The target is a DNA-packaging protein, shown here as what may be one domain of it: MDFLAKVKTALGITSDYMDDLLSVYIDEVKQYMLGAGVDPMVVESEKSTGCIIRGVADLWNYGKGDATLSPYFRERVVQLCREDA
The binder is a nanobody, numbered sequentially along the chain shown rather than by an antibody scheme, and it starts as: QVQLVESGGGLVQAGGSLRLSCAASGATSSLRVYTWFRQAPGKEREFVAAVYKVRGVTTYLPSVKGRFTISRDNAKNTVYLQMSSLKPEDTAVYYCGGSENLEVDYEEDIDYWGQGTQVTVSS

Structure prediction before any mutation:
Amino acid sequence: MDFLAKVKTALGITSDYMDDLLSVYIDEVKQYMLGAGVDPMVVESEKSTGCIIRGVADLWNYGKGDATLSPYFRERVVQLCREDA
Amino acid sequence: QVQLVESGGGLVQAGGSLRLSCAASGATSSLRVYTWFRQAPGKEREFVAAVYKVRGVTTYLPSVKGRFTISRDNAKNTVYLQMSSLKPEDTAVYYCGGSENLEVDYEEDIDYWGQGTQVTVSS
Repeated sequence: MDFLAKVKTALGITSDYMDDLLSVYIDEVKQYMLGAGVDPMVVESEKSTGCIIRGVADLWNYGKGDATLSPYFRERVVQLCREDA
Repeated sequence: QVQLVESGGGLVQAGGSLRLSCAASGATSSLRVYTWFRQAPGKEREFVAAVYKVRGVTTYLPSVKGRFTISRDNAKNTVYLQMSSLKPEDTAVYYCGGSENLEVDYEEDIDYWGQGTQVTVSS
């Protein structure tokens, strides 16, 4: 599933210049989800849309200092681990 | 506080190459992106290229893609713009920029600027 358009809409980003950066962030979020035990088919499904948007928003909107994935995002990942594709 | 100092501008014939350098100093650890913009006479400052600290992701103005390469040397805290196949329309003052924000569309998005370096491409 292509999440880029949904992420851009959720973050209010209209420019194409950030497409490659956002794709890197989407991949990082997907890799975290896979490492946490989410089924690969679930990761690529509509069930993951909200979780991917949240994770990218966490990476995108951090203030000064280190970017980090929020506790809320991590809790959603645990919930998705119980889902089948 | 961040200081950016450009160098490497000059006069070059069409089809030629030039490498711009941008030495960054000060509180650079908070920067998330380095950019090059350019401003031709009578025009607004326009985005040319950006390199993000995250995985070295790059993005380019479409008209320079394939001809210009932005890169970063972490050890020297220096950003480069390698320009090749130069055309007269590339004539401009080139500005190095650095930002804590990830958006690079517009001059207003960029937190810190260098003084600029003139590039002149003769036909």
All structures here are computed models, and every effect on binding is an estimate drawn from them that no experiment has tested.

The first mutant is L102P + E103T, both in CDR3 of the binder. Leu102 packs against the target's Leu21, Tyr25 and Trp60, while Glu103 lies on Met18 and Trp60. L102P + E103T in the binder is expected to raise affinity for the target, by a plain margin, and becomes the incumbent. Pro102 keeps only the Trp60 contact and Thr103 just grazes Met18 and Trp60, so the gain does not come from added contact. One possible reason is that threonine removes a negative charge from apolar surroundings, but the two substitutions are not separated.

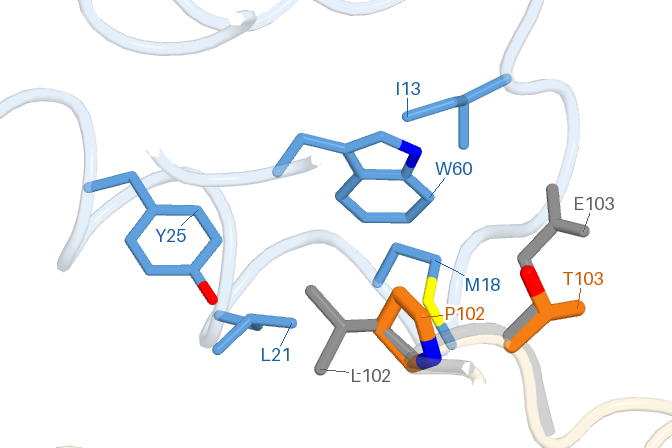
L102P + E103T in close-up, with the old side chains gray, the new ones orange and the target's Ile13, Met18, Leu21, Tyr25 and Trp60 blue. Throughout, dashed lines are the polar contacts of just the one model drawn; the discussion ignores those that don't recur across predictions.

Next comes Y52N, a single substitution in CDR2. Tyr52 packs on the target's Leu21. Y52N appears strongly detrimental to binding in the predictions, and the incumbent stays. The model no longer settles on a reliable pose, so there are no new contacts to read. Asparagine is smaller, polar and not aromatic, which probably suits apolar Leu21 poorly.

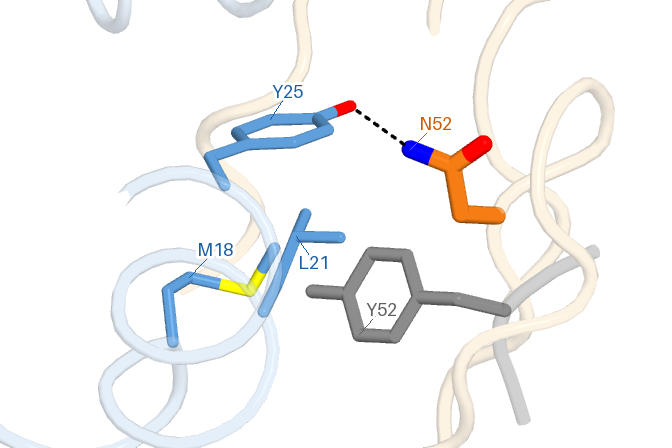
Y52N in close-up, with the target's Met18, Leu21 and Tyr25.

T59E is also a lone CDR2 substitution. The side chain of Thr59 hydrogen-bonds to the backbone of the target's Tyr17. What is modeled in this case is T59E, and it appears to impair binding to the target severely; the incumbent is kept. Again the placement of the binder is not dependable. The target has Asp16, Asp19 and Asp20 close by, so a likely cause is repulsion between their negative charges and that of Glu59.

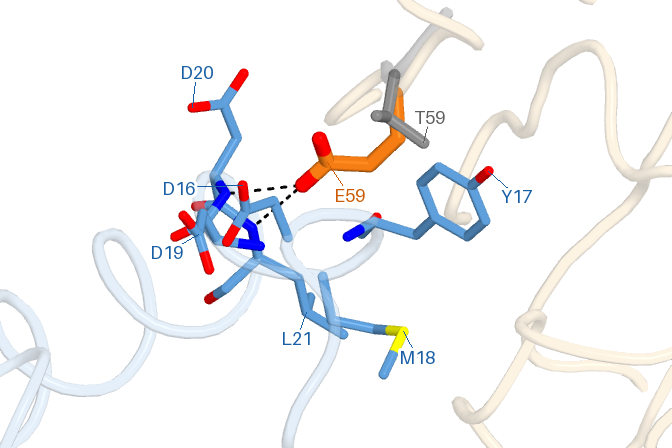
T59E in close-up, with the target's Asp16, Tyr17, Met18, Asp19, Asp20 and Leu21.

The next mutant is V54T + R55H + T58I + P102K. In the incumbent, Val54 packs on the target's Tyr25; Arg55 packs on Val24 and forms salt bridges with Asp27 and Glu28; Thr58 comes near Asp20 without much contact; and Pro102 sits on Trp60. In the V54T + R55H + T58I + P102K variant, the binder's predicted hold on the target is far weaker, and the incumbent stands. No trustworthy pose emerges. Histidine is mostly uncharged at neutral pH, so weaker charge pairing at position 55 may contribute, but four substitutions share the result.

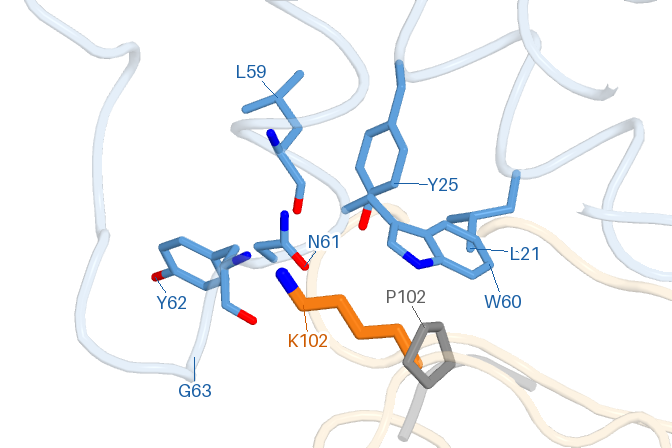
P102K laid onto the earlier design's pose, with the target's Leu21, Tyr25, Leu59, Trp60, Asn61, Tyr62 and Gly63.

R55K + D105Y pairs a CDR2 substitution with one in CDR3. Arg55 has the contacts just described, and Asp105 hydrogen-bonds to the target's Ser15. Swapping in R55K + D105Y will, by prediction, leave the binder a much weaker binder of the target, so the incumbent remains. The new contacts cannot be read with confidence. Lysine preserves the positive charge, so the exchange of small, charged Asp105 for a bulky neutral residue is perhaps the likelier culprit, though nothing here isolates it.

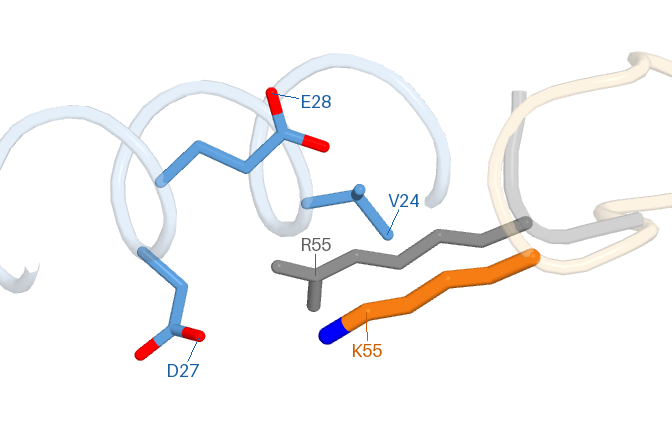
R55K in close-up, with the target's Val24, Asp27 and Glu28.

Y52M + V57M + T103M + D105T touches both loops. Tyr52 packs on the target's Leu21; Val57 covers Asp20, Leu21 and Val24; Thr103 makes slight contact with Met18 and Trp60; Asp105 holds Ser15. Y52M + V57M + T103M + D105T in the binder is expected to lower affinity for the target by a large margin, and the incumbent is unchanged. The modeled complex is too uncertain to show what replaces those contacts. Loss of the aromatic ring at position 52 may matter, but the blame cannot be divided among the four.

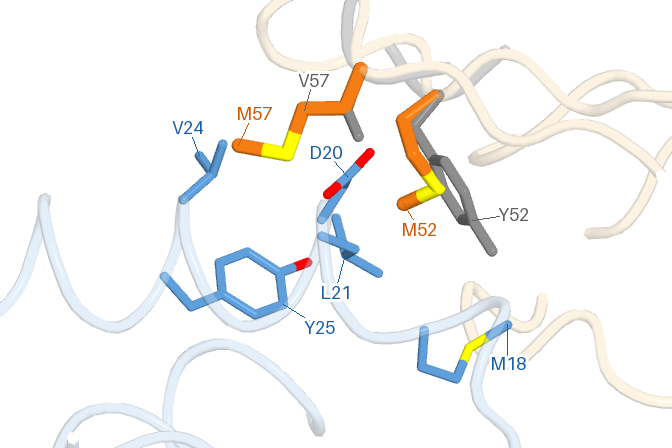
V57M and Y52M laid onto the earlier design's pose, with the target's Met18, Asp20, Leu21, Val24 and Tyr25.

Y52W changes Tyr52 alone, which still rests on the target's Leu21. Y52W appears beneficial to binding, a plain predicted gain, and this mutant becomes the incumbent. Trp52 packs on Met18 as well as Leu21. Tryptophan's larger aromatic surface probably explains the wider apolar contact.

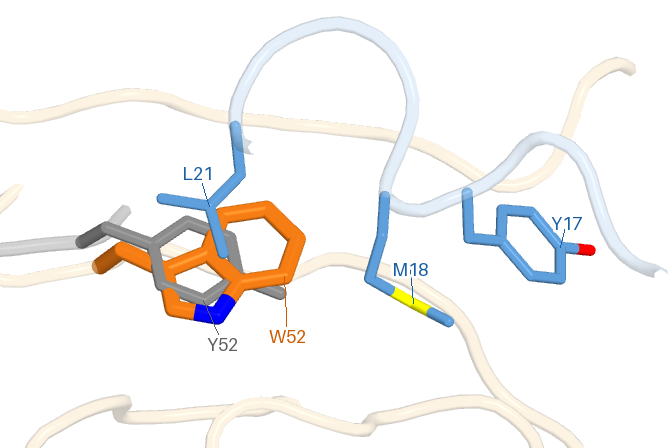
Y52W in close-up, with the target's Tyr17, Met18 and Leu21.

V33A + N101H alters two binder residues, one in CDR1 and one in CDR3, neither with a steady contact to the target. What is modeled in this case is V33A + N101H, and it appears to leave binding to the target essentially unaffected; the incumbent is retained. Ala33 still touches nothing, while His101 packs on the target's Trp60, and the binder's Pro62 and Asp105 now reach Tyr17. These extra contacts bring no clear predicted benefit.

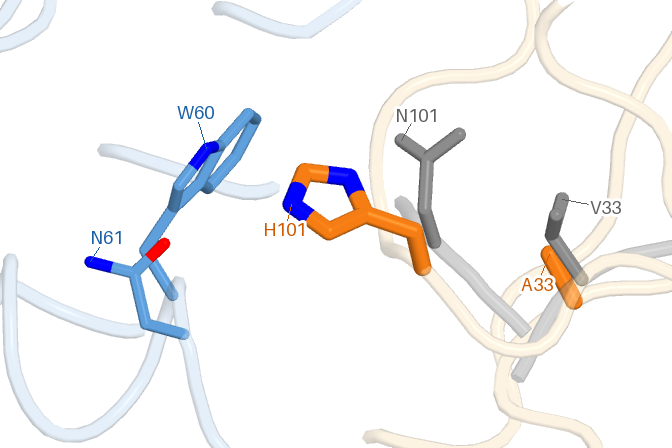
N101H and V33A in close-up, with the target's Trp60 and Asn61.

The next mutant is R32Y + V54L + V57I + D105N. Arg32, in CDR1, hydrogen-bonds to the target's Tyr25 and to the backbone of Leu59 and Trp60. Val54 packs on Tyr25, Val57 on Asp20 and Leu21, and Asp105 bonds to Ser15 while packing on Met18. In the R32Y + V54L + V57I + D105N variant, the binder's hold on the target is predicted to be far weaker, and the incumbent stays. The pose is unreliable. Tyrosine has fewer hydrogen-bonding groups than arginine, a plausible part of a loss shared by four substitutions.

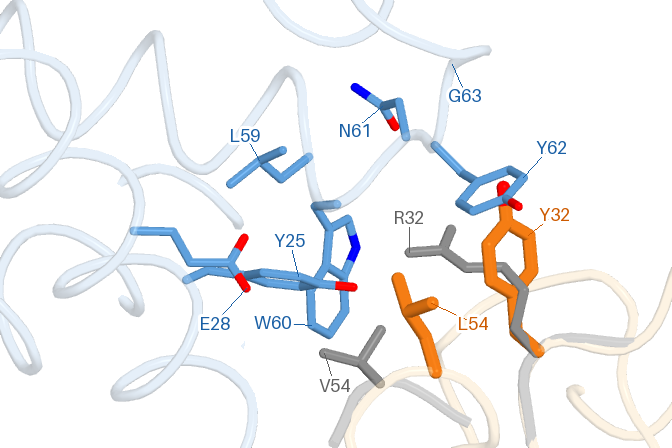
R32Y and V54L laid onto the earlier design's pose, with the target's Tyr25, Glu28, Leu59, Trp60, Asn61, Tyr62 and Gly63.

T58P + T59I + V104L + D105N follows. Thr58 only skims the target's Asp20; Thr59 bonds to the backbone of Tyr17 and packs on that residue; Val104 lies at the edge of Tyr17 and Met18; Asp105 contacts Ser15 and Met18. Swapping in T58P + T59I + V104L + D105N will, on these estimates, leave the binder a far weaker binder of the target. The incumbent holds, and the model offers no firm replacement interface. Isoleucine's side chain cannot hydrogen-bond, so losing the Tyr17 link may contribute, alongside three other changes.

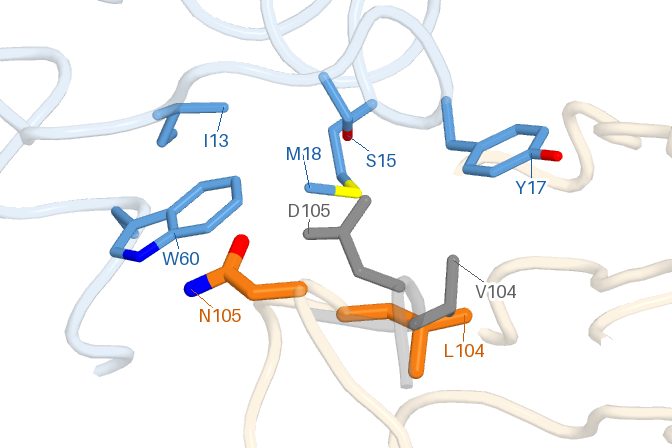
D105N and V104L laid onto the earlier design's pose, with the target's Ile13, Ser15, Tyr17, Met18 and Trp60.

V54L + P102Y enlarges two side chains. Val54 packs on the target's Tyr25 and Pro102 on Trp60. V54L + P102Y in the binder is expected to lower affinity for the target substantially, leaving the incumbent in place. Where the binder would sit is unclear. The added bulk may be hard to accommodate, but which residue matters more is unknown.

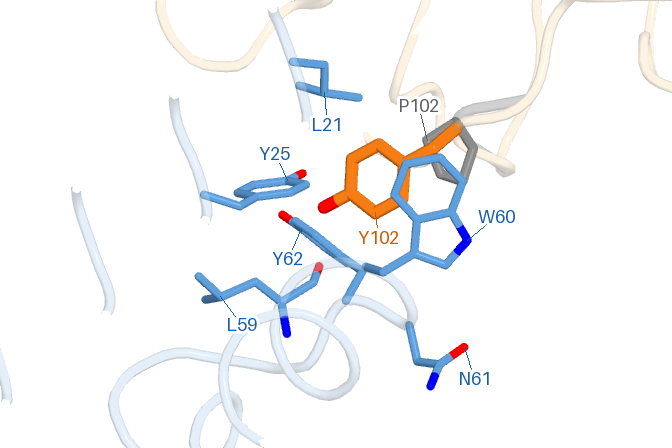
P102Y laid onto the earlier design's pose, with the target's Leu21, Tyr25, Leu59, Trp60, Asn61 and Tyr62.

V104A + D105L changes neighbors in CDR3. Val104 has marginal contact with the target's Tyr17 and Met18, and Asp105 bonds to Ser15 and packs on Met18. V104A + D105L appears strongly detrimental to binding, as computed, and the incumbent is kept. No reliable contacts can be assigned. Leucine cannot replace the hydrogen bond to Ser15, which probably hurts, though V104A may share the blame.

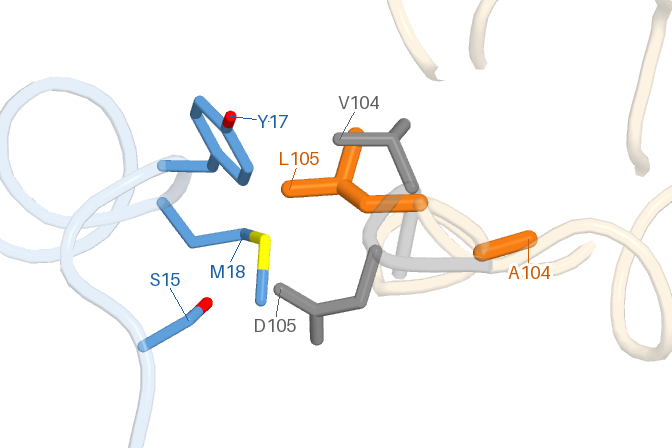
D105L and V104A laid onto the earlier design's pose, with the target's Ser15, Tyr17 and Met18.

T103L + D105I puts two apolar side chains into the same loop. Thr103 lightly touches the target's Met18 and Trp60; Asp105 has the contacts just given. What is modeled in this case is T103L + D105I, and it appears to impair binding to the target badly, so the incumbent stands. The binding pose is once more unresolved. Isoleucine, too, lacks a group to bond with Ser15, a likely but unisolated factor.

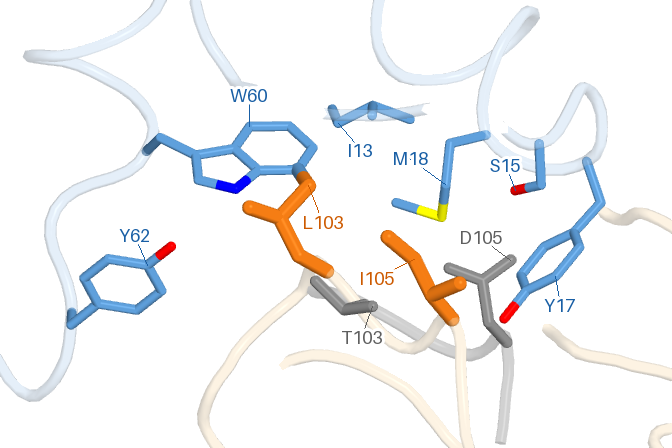
T103L and D105I in close-up, with the target's Ile13, Ser15, Tyr17, Met18, Trp60 and Tyr62.

N101H is now made alone, at a position with no steady contact to the target. In the N101H variant, the binder's predicted hold on the target is about unchanged, and the incumbent remains. His101 makes no steady contact either, in keeping with the flat result.

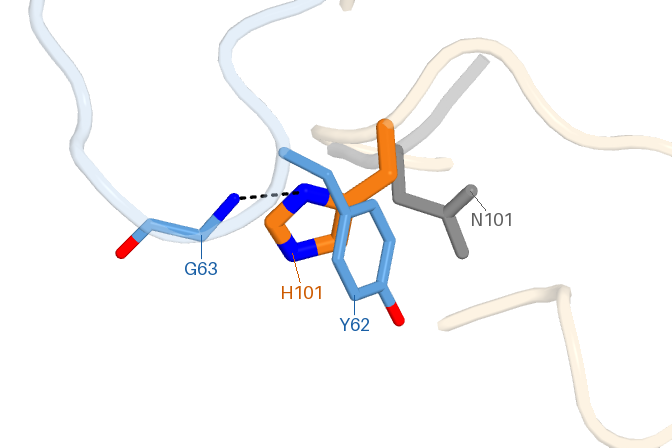
N101H in close-up, with the target's Tyr62 and Gly63.

V33A + N101H + Y106D + D111L joins that earlier pair to two more CDR3 substitutions. None of the four original residues steadily touches the target. Swapping in V33A + N101H + Y106D + D111L will, by prediction, leave the binder a plainly stronger binder of the target, and this mutant becomes the incumbent. The new residues make no steady contact themselves. Pro62 and Asp105 gain packing on the target's Tyr17, while Val57 loses Leu21. As V33A + N101H alone is neutral and shows the same Tyr17 gains, the benefit seems to need Y106D, D111L or both; the contacts do not explain how.

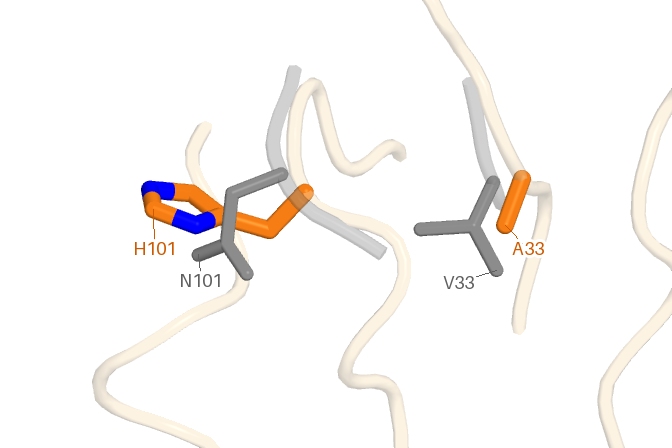
N101H and V33A in close-up, with no target residue near enough to be drawn.

S30A + L31Y + T58I + T103S works at the rim. Ser30 and Leu31 graze the target's Lys64 and Gly65, Thr58 approaches Asp20, and Thr103 lightly meets Met18 and Trp60. S30A + L31Y + T58I + T103S in the binder is expected to lower affinity for the target markedly, so the incumbent stays. Ala30 and Tyr31 lose their slight contacts, Ile58 keeps its own, and Ser103 packs on Trp60. Such small shifts do not account for so large a drop.

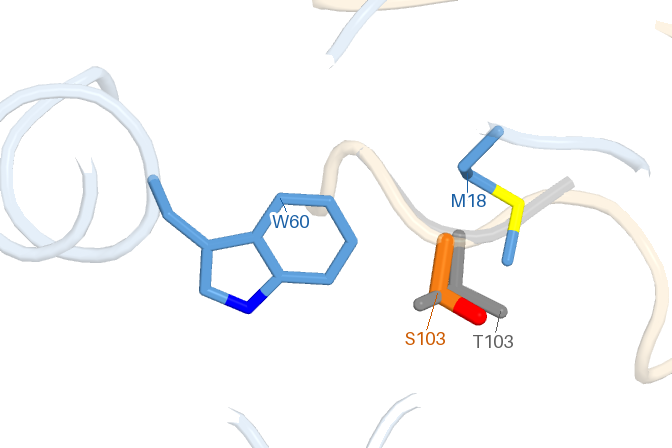
T103S in close-up, with the target's Met18 and Trp60.

W52M + E100S replaces Trp52, which packs on the target's Met18 and Leu21, and Glu100, which has no steady contact. W52M + E100S appears strongly detrimental to binding in the model, and the incumbent is retained. The predicted pose cannot be relied on. Methionine is apolar but lacks an aromatic ring, which may be why it serves poorly, with E100S a lesser suspect.

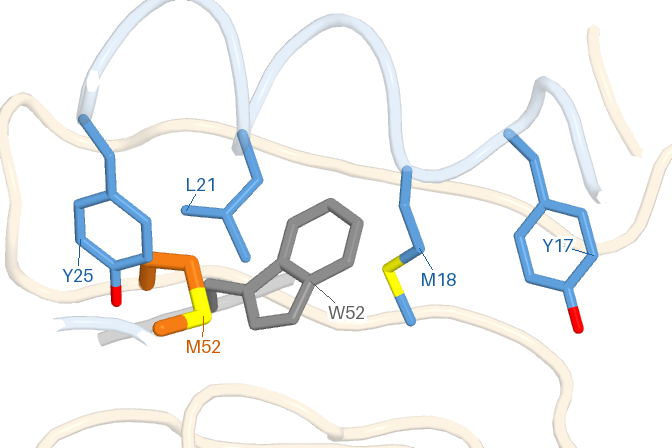
W52M in close-up, with the target's Tyr17, Met18, Leu21 and Tyr25.

R32A + D105E acts on two polar anchors. Arg32 bonds to the target's Tyr25 and to the backbone of Leu59, Trp60 and Gly63, also packing on Gly63; Asp105 bonds to Ser15 and packs on Tyr17. What is modeled in this case is R32A + D105E, and it appears to impair binding to the target greatly; the incumbent holds. Ala32 touches nothing, whereas Glu105 keeps both of Asp105's contacts. Val57 regains Leu21 and Pro62 loses Tyr17. The missing arginine hydrogen bonds are the likeliest cause.

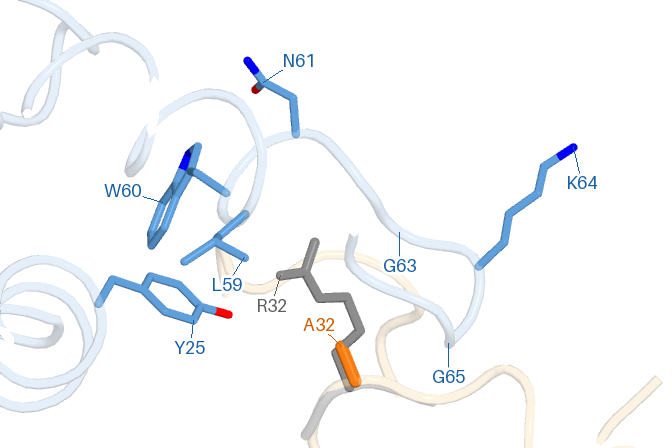
R32A in close-up, with the target's Tyr25, Leu59, Trp60, Asn61, Gly63, Lys64 and Gly65.

R32L + W52Y + V54R + D105G alters four contact residues. Arg32, Trp52 and Asp105 have the contacts already given, and Val54 packs on the target's Leu21 and Tyr25. In the R32L + W52Y + V54R + D105G variant, the binder's hold on the target is predicted to be far weaker, and the incumbent stays. Leu32 packs on Lys64, Tyr52 keeps only Leu21, and Gly105 barely meets Tyr17. Arg54 retains its packing and adds a salt bridge to Glu28; Val57 gains Leu21 and Pro62 loses Tyr17. The new salt bridge evidently does not offset the combined losses, probably including the hydrogen bonds of Arg32 and Asp105.

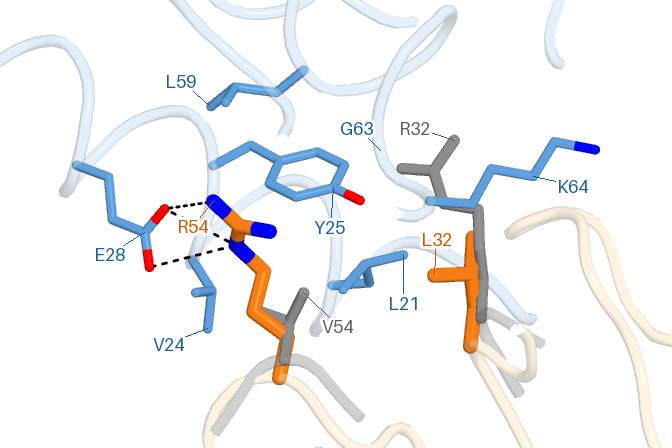
R32L and V54R in close-up, with the target's Leu21, Val24, Tyr25, Glu28, Leu59, Gly63 and Lys64.

The overall best is therefore the V33A + N101H + Y106D + D111L mutant, which also carries Y52W, L102P and E103T. It is predicted to bind far more strongly than the starting design, through an interface modeled with moderate confidence: QVQLVESGGGLVQAGGSLRLSCAASGATSSLRAYTWFRQAPGKEREFVAAVWKVRGVTTYLPSVKGRFTISRDNAKNTVYLQMSSLKPEDTAVYYCGGSEHPTVDDEEDILYWGQGTQVTVSS

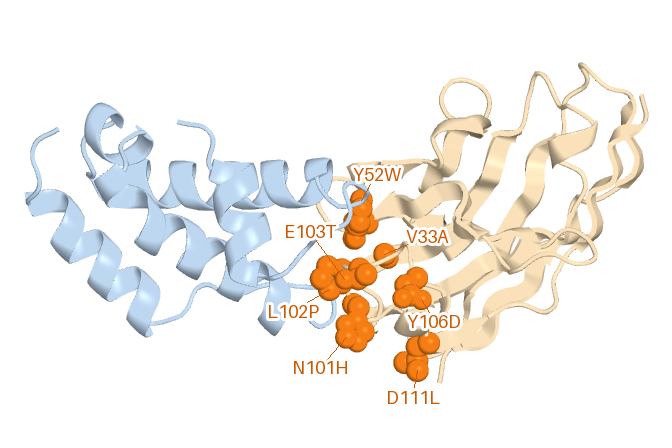
The whole final complex, with the target pale blue, the binder pale orange and the side chains that differ from the start shown as orange spheres.

For this target, the predictions favor a broad aromatic side chain at binder position 52, against the target's Met18 and Leu21. This is the best-supported lesson: tryptophan alone helps, asparagine alone hurts badly, and methionine fails in both combinations that include it. They also favor a small, neutral, hydrogen-bonding residue at 59, facing the backbone of Tyr17; glutamate alone is costly there.

Other lessons are less certain, because the substitutions came in groups. Arg32 appears worth keeping for its hydrogen bonds to Tyr25 and the nearby backbone, as does Asp105 for its bond to Ser15. Every mutant that changes either is predicted to be far weaker, though glutamate at 105 preserves the contacts. Arg55 suits the acidic patch at Asp27 and Glu28, and compact, apolar Val54 and Val57 suit the surface around Asp20, Leu21 and Tyr25. Proline at 102 against Trp60, with threonine at 103, is the favored pairing so far. Phe47 and Pro62, both on Tyr17, are never varied.

What to avoid, on present estimates, is negative charge near the target's Asp16, Asp19 and Asp20, and changing several contact residues at once. Positions away from the contact surface still deserve attention, since Y106D and D111L accompany a gain that contacts alone cannot explain.